# Nanobody design against a Ligilactobacillus salivarius glycosyltransferase family A protein

Target, the glycosyltransferase family A protein or one domain of it: MEGKISVIVLAHGDEKELIRCVDRILNQNYKDYELVVVSTYRNLELEEKANNNDLMTLYVRDVDKLEELRAYALNKADGDRVLFVEPNDFLIDE

Starting nanobody, numbered sequentially along the chain: QVQLVESGGGLVQAEGSLRLSCLVSGDIFPRSSVGWYRQAPGKQREFVARIWADGSIRYADSVRGRFTISKDNSKKTLYLQMGSLQPEDTAVYYCRLLKGYEYWGQGTQVTVSS

Backbone model:
């Protein structure tokens, strides 16, 4: 493995899809990553997940432009590579 | 209650060495991702080095081979051993801790004279 991957999830849509997306990432077999979640709103379930998962960090940014949210998330990621994952996307486990 | 206190900064001659320390209050330190960042006057804060919670380490290219990040969980202390210091390493150095949220220290000044 060539270093840490920063997986970024921008949370500005359907809450249920977001939670499923985060769960899929946290349960995938590949483990050399950090998970950066940037949300436009507070979500207690996400906060609990971040507290229970040492490689997940949660940021709340009340902005109305997706480009600003993406730039903020990129600034917070320290991995060698960045992977953006949309809330309704799934990572195939296996 | 999480507090981060940096120490070990100061004035040093070029090619010199310094060791920075960051004392973290709270039991979360062993399970946290921790790192060092720096900001020179008039510049943006930049990444220096980080230890993730799983033990992975990464360095910025500008410091690789000269700086060594380490930690002591029993002392709840993060370290940065800086060697072969150059004037361009002059900055305020900040300790950062990530556990659910991000936490920052107040910074410690490092000045490298030629």

All structures and binding effects here are computational predictions, with no experimental measurements behind them.

1. R50H replaces the nanobody's Arg50, a CDR2 residue that forms salt bridges with target Glu34 and Asp78 and packs against the latter. Computed binding goes down sharply, and the starting sequence remains the parent. The variant has no reliable pose. Histidine is shorter and mostly uncharged, so it probably cannot hold both carboxylates.

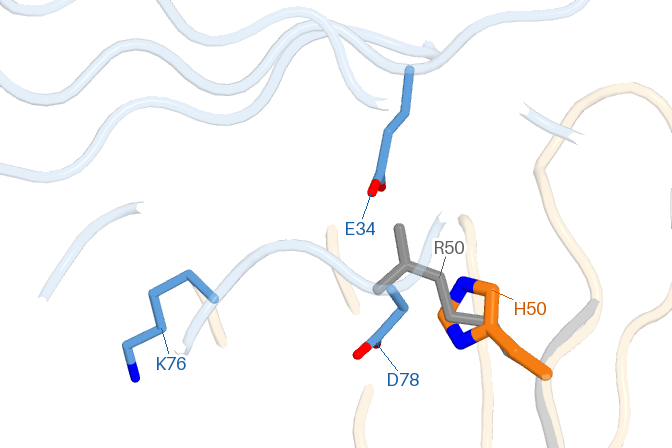
R50H overlaid on the parent pose near target Glu34 and Asp78, with the old side chain gray, the new one orange and target residues blue. Dashes in these pictures mark polar contacts in a single prediction; some don't hold up in repeat predictions, and the text doesn't count them.

2. S56F changes CDR2 Ser56, which hydrogen-bonds to target Lys4. The substitution is predicted to strengthen binding and enters the parent sequence. Phe56 lies against target Gly3 and Lys4. A glycine and the aliphatic part of a lysine can offer a ring a surface to cover, which seems worth more than the serine's hydrogen bond.

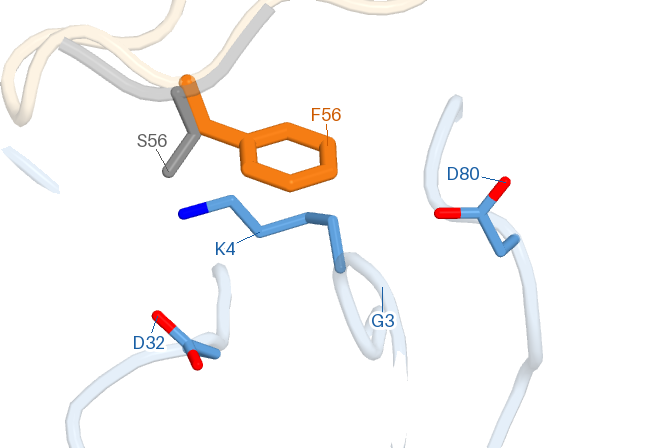
S56F with target Gly3, Lys4, Asp32 and Asp80.

3. Y101F removes the hydroxyl from CDR3 Tyr101, which hydrogen-bonds to and rests on target Glu47. Computed binding goes up, and the parent sequence now carries S56F/Y101F. Phe101 still touches Glu47 and also reaches target Leu58. Elsewhere, nanobody Trp52, Ala53 and Arg58 lose their packing on target Leu55, Asp54 and Gly79, respectively. The gain may come from the ring settling against leucine once no hydroxyl ties it to the glutamate.

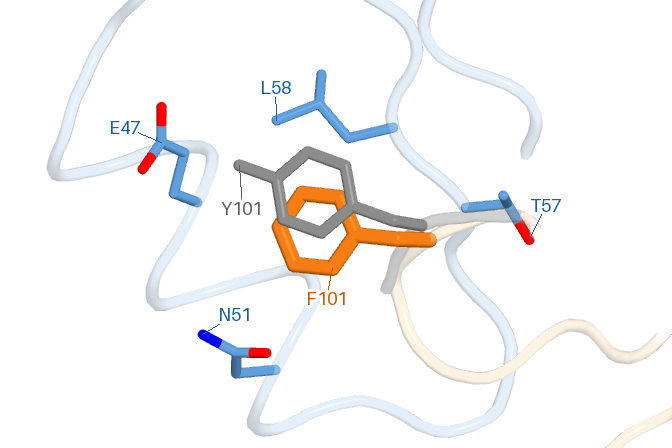
Y101F with target Glu47, Asn51, Thr57 and Leu58.

4. G100Y puts an aromatic side chain on CDR3 Gly100, whose backbone hydrogen-bonds to the backbone of target Met56 and Leu58. This is predicted to weaken binding greatly, so the glycine stays. No dependable complex emerges. Pairing with a target strand brings the two main chains close together, and a tyrosine probably has no room there.

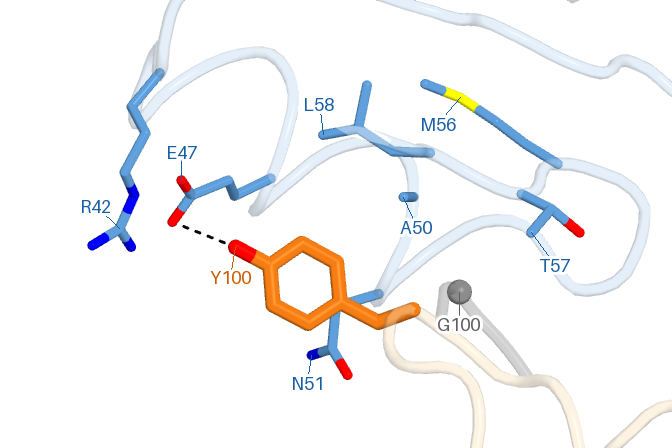
G100Y with target Glu47, Ala50, Asn51 and Met56 through Leu58.

5. G100Q tries a slimmer, flexible side chain at the same glycine, next to target Met56 and Leu58. Computed binding again falls far below that of the parent sequence, which is kept. The variant's placement on the target is uncertain. Glutamine can bend and make hydrogen bonds, so the trouble likely goes beyond the rigid bulk of a ring.

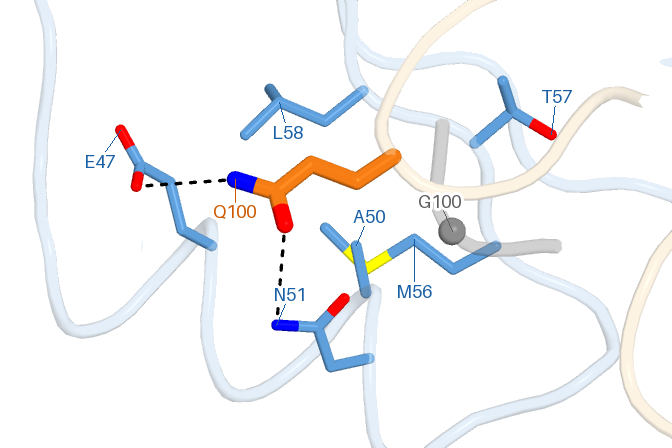
G100Q with target Glu47, Ala50, Asn51, Met56 and Leu58.

6. L98G strips the side chain from CDR3 Leu98, which only grazes target Thr57 and Tyr59. The substitution is predicted to weaken binding severely and is dropped. No convincing pose is found, and the loss of such light contacts hardly explains that. Leucine may help shape CDR3, which a second glycine close to Gly100 could leave too flexible.

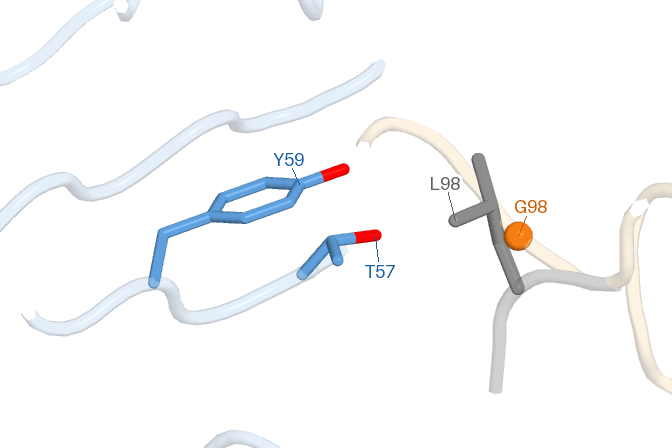
L98G overlaid on the parent pose beside target Thr57 and Tyr59.

7. W52K exchanges CDR2 Trp52 for lysine. The tryptophan packs against target Lys4, Glu34, Asp78 and Gly79 and hydrogen-bonds to Glu34. Computed binding goes down steeply, and Trp52 is retained. The variant cannot be placed with confidence. A positive charge might seem suited to the two acids, but lysine lacks the indole's broad face and may also be repelled by target Lys4.

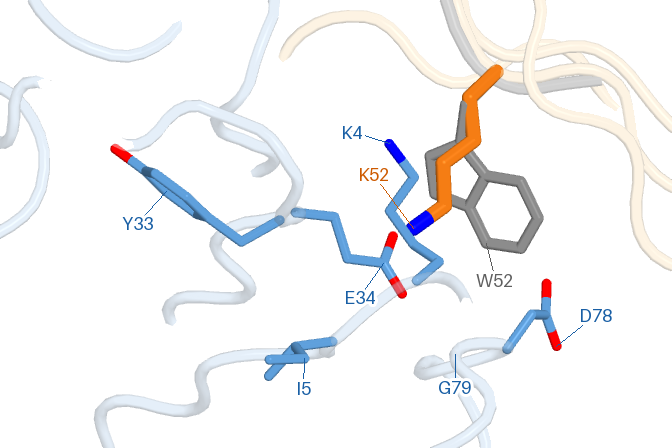
W52K overlaid on the parent pose with target Lys4, Glu34, Asp78 and Gly79.

8. F56D substitutes an acid for nanobody Phe56, the ring covering target Gly3 and Lys4. It is predicted to weaken binding substantially, leaving the parent sequence unchanged. The binding mode becomes uncertain. Although aspartate could in principle pair with Lys4, it gives up the ring's packing and probably brings negative charge too near target Asp32 and Asp80.

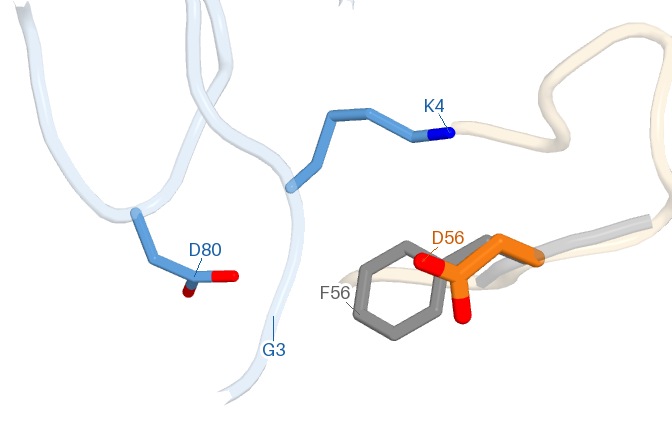
F56D overlaid on the parent pose with target Gly3, Lys4 and Asp80.

9. L98Q places a polar residue of similar size at nanobody Leu98, which lightly touches target Thr57 and Tyr59. Computed binding goes down by a wide margin, and the variant is set aside. Gln98 hydrogen-bonds to Tyr59, and nanobody Ala53 and Arg58 regain their packing on target Asp54 and Gly79, while Phe101 loses contact with target Leu58. These shifts do not readily account for so large a drop. Together with L98G, the result suggests that leucine's nonpolar bulk supports the CDR3 conformation.

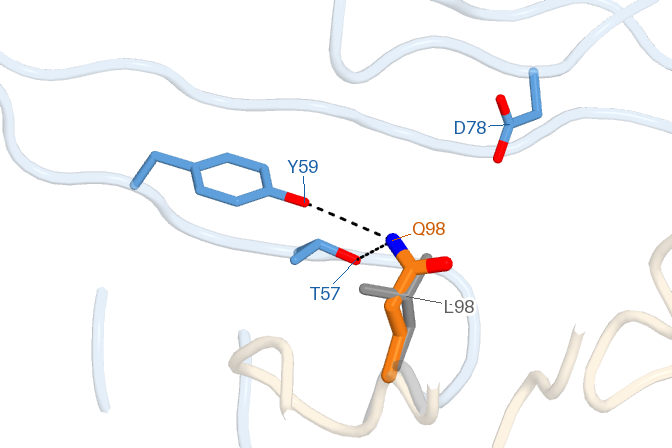
L98Q with target Thr57, Tyr59 and Asp78.

10. R50Y puts tyrosine in place of nanobody Arg50, the salt-bridge partner of target Glu34 and Asp78. Predicted binding is much weaker, so the parent sequence keeps its arginine. There is no trustworthy pose to inspect. Tyrosine has reach and a hydrogen-bond donor, but presumably neither replaces a positive charge between two acids.

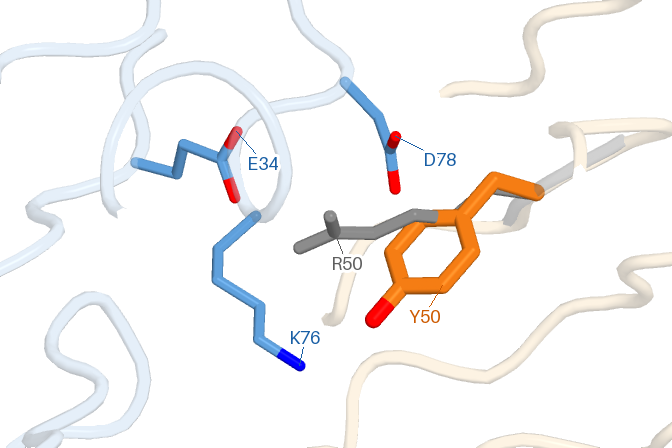
R50Y overlaid on the parent pose with target Glu34, Lys76 and Asp78.

11. R50L makes the same position purely nonpolar, replacing the arginine that bridges target Glu34 and Asp78 and packs on Asp78. Computed binding drops heavily, and the substitution is not kept. The complex is again poorly defined. Leucine offers the carboxylates no partner, and the results with histidine, tyrosine and leucine all point to a need for a long, positively charged side chain.

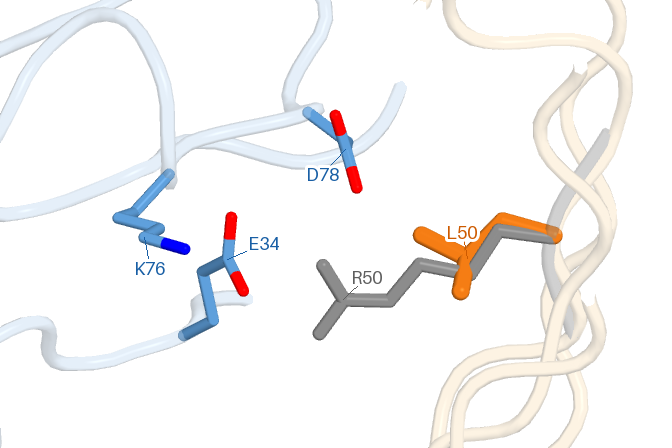
R50L overlaid on the parent pose with target Glu34, Lys76 and Asp78.

12. F56K introduces a positive charge where nanobody Phe56 rests on target Gly3 and Lys4. The variant is predicted to weaken binding, though less than F56D, and Phe56 stays. Lys56 forms a salt bridge with target Asp32 but loses the ring's contacts. The nearby acids may explain why lysine is tolerated better than aspartate, yet packing appears to serve this position better than either charge.

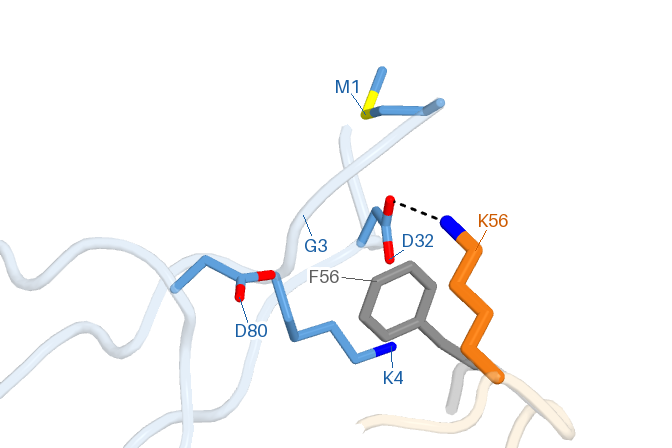
F56K with target Gly3, Lys4, Asp32 and Asp80.

13. G100S adds only a small side chain to nanobody Gly100, the backbone partner of target Met56 and Leu58. Computed binding goes down markedly, and the parent sequence stands. No confident arrangement of the two proteins is obtained. Since serine fares poorly along with glutamine and tyrosine, the position probably has no space for a side chain or needs backbone angles that favor glycine.

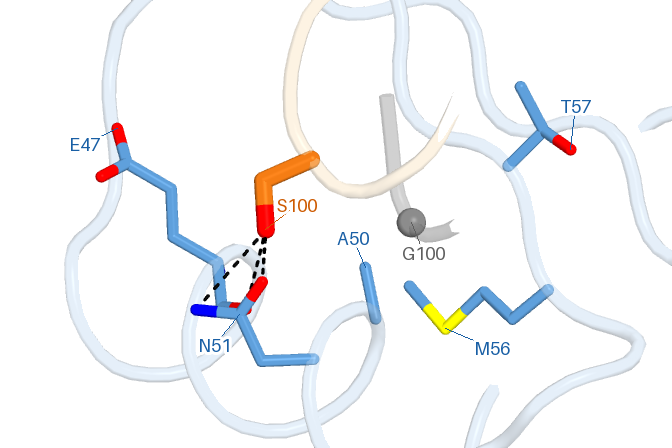
G100S with target Glu47, Ala50, Asn51, Met56 and Thr57.

14. R58K swaps one basic residue for another in CDR2, where Arg58 hydrogen-bonds to the backbone of target Asp78 and forms a salt bridge with Asp80. Computed binding goes up, and the substitution joins the parent sequence. Lys58 keeps both interactions, adds a hydrogen bond to the backbone of target Gly79 and packs against Asp80. Its compact ammonium group probably fits among this loop's oxygen atoms better than the flat guanidinium does.

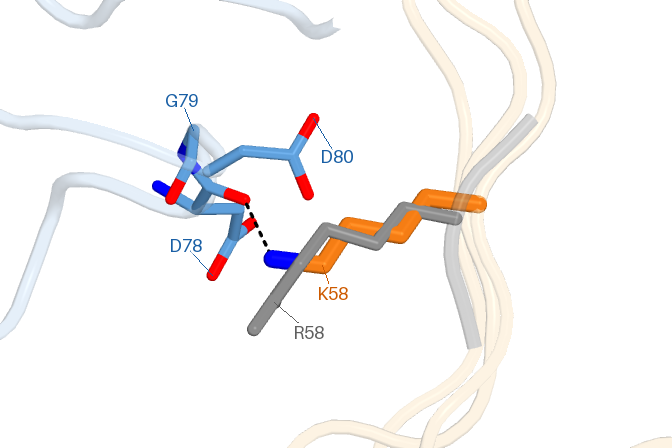
R58K with target Asp78, Gly79 and Asp80.

15. R96H replaces CDR3 Arg96, which forms a salt bridge with target Asp78 and hydrogen-bonds to Tyr59 and the backbone of Lys76. The substitution is predicted to weaken binding considerably and is discarded. The variant has no well-supported pose. Histidine likely lacks the length, charge and multiple donors needed to engage all three target residues.

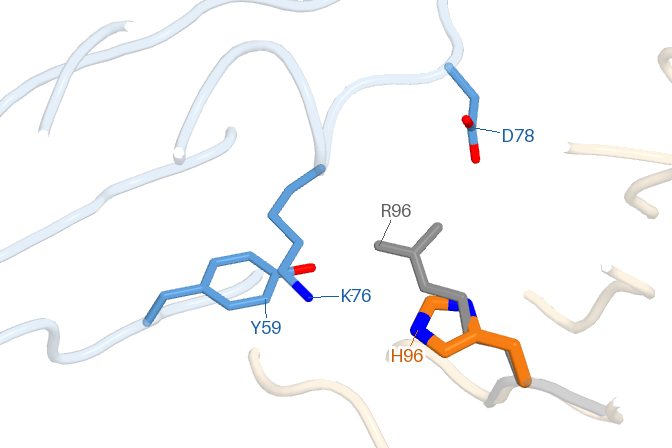
R96H overlaid on the parent pose with target Tyr59, Lys76 and Asp78.

16. E102Q neutralizes CDR3 Glu102, which packs against target Tyr59 and Lys76 and forms a salt bridge with the lysine. Computed binding goes down a long way, so Glu102 remains. The nanobody's position on the target becomes unclear. Glutamine has nearly the same shape, which implicates the lost charge. The glutamate may also offset the positive charge of nanobody Arg96 near target Lys76.

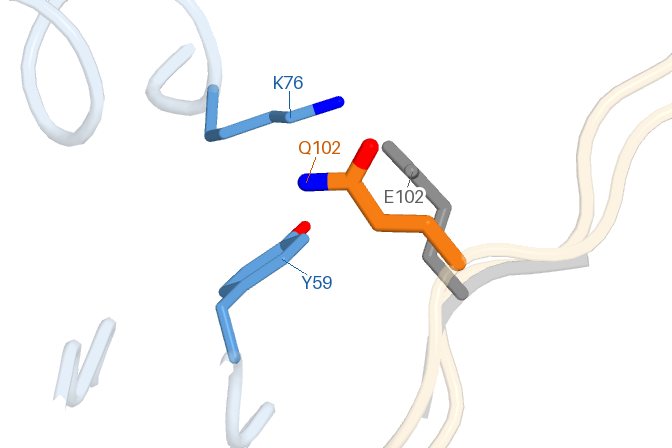
E102Q overlaid on the parent pose with target Tyr59 and Lys76.

17. R31T shortens CDR1 Arg31, which packs against target Asp54. Computed binding is essentially unchanged, and the parent sequence keeps Arg31. Thr31 only brushes Asp54, and nanobody Lys99 loses its hydrogen bond to the backbone of target Asn51. Neither contact appears to contribute much, and Arg31 has no salt bridge to lose.

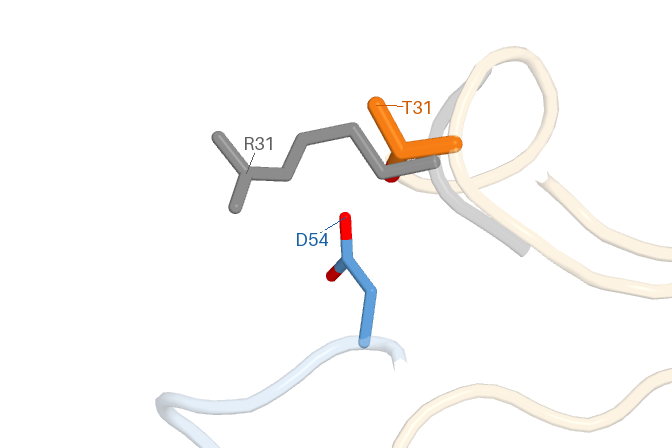
R31T with target Asp54.

The best design is S56F/R58K/Y101F, from variants 2, 3 and 14. It is predicted to bind far more strongly than the starting nanobody, with moderate confidence in the modelled interface.

Final sequence: QVQLVESGGGLVQAEGSLRLSCLVSGDIFPRSSVGWYRQAPGKQREFVARIWADGFIKYADSVRGRFTISKDNSKKTLYLQMGSLQPEDTAVYYCRLLKGFEYWGQGTQVTVSS

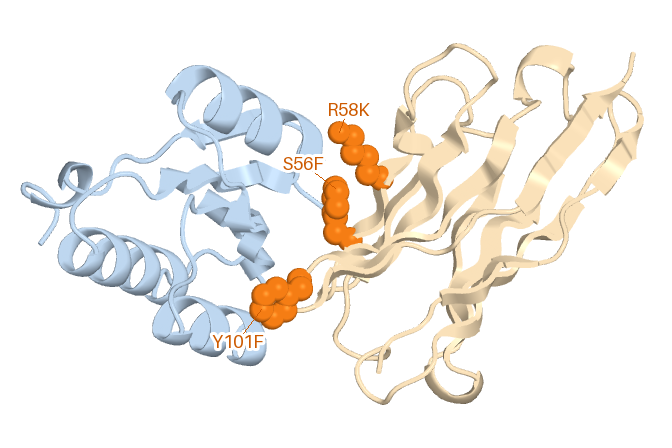
The final complex, with the target pale blue, the nanobody pale orange and the side chains that differ from the start as orange spheres.

Against this target, the predictions favor a binder that meets the acidic patch of Glu34, Asp78 and Asp80 with long basic side chains. On the nanobody, that means arginine at 50 and 96 and lysine at 58, plus a glutamate at 102 to pair with target Lys76. Framework Tyr37 and Phe47 also contact target Asp78, while nanobody Asp54 and Lys99 pair with target Lys4 and Asp54, respectively, although none of these four positions was varied.

Aromatic packing is favored around those charges: tryptophan at 52, phenylalanine at 56 over target Gly3 and Lys4, and phenylalanine at 101 against target Glu47 and Leu58. CDR3 does best with glycine at 100 for backbone pairing and leucine at 98, despite the leucine's sparse contacts. CDR1 position 31 tolerates threonine. The predictions argue against removing the charges at 50, 96 or 102, adding a side chain at 100, or trading the nonpolar bulk at 52, 56 or 98 for a polar group, even one that gains a hydrogen bond or salt bridge.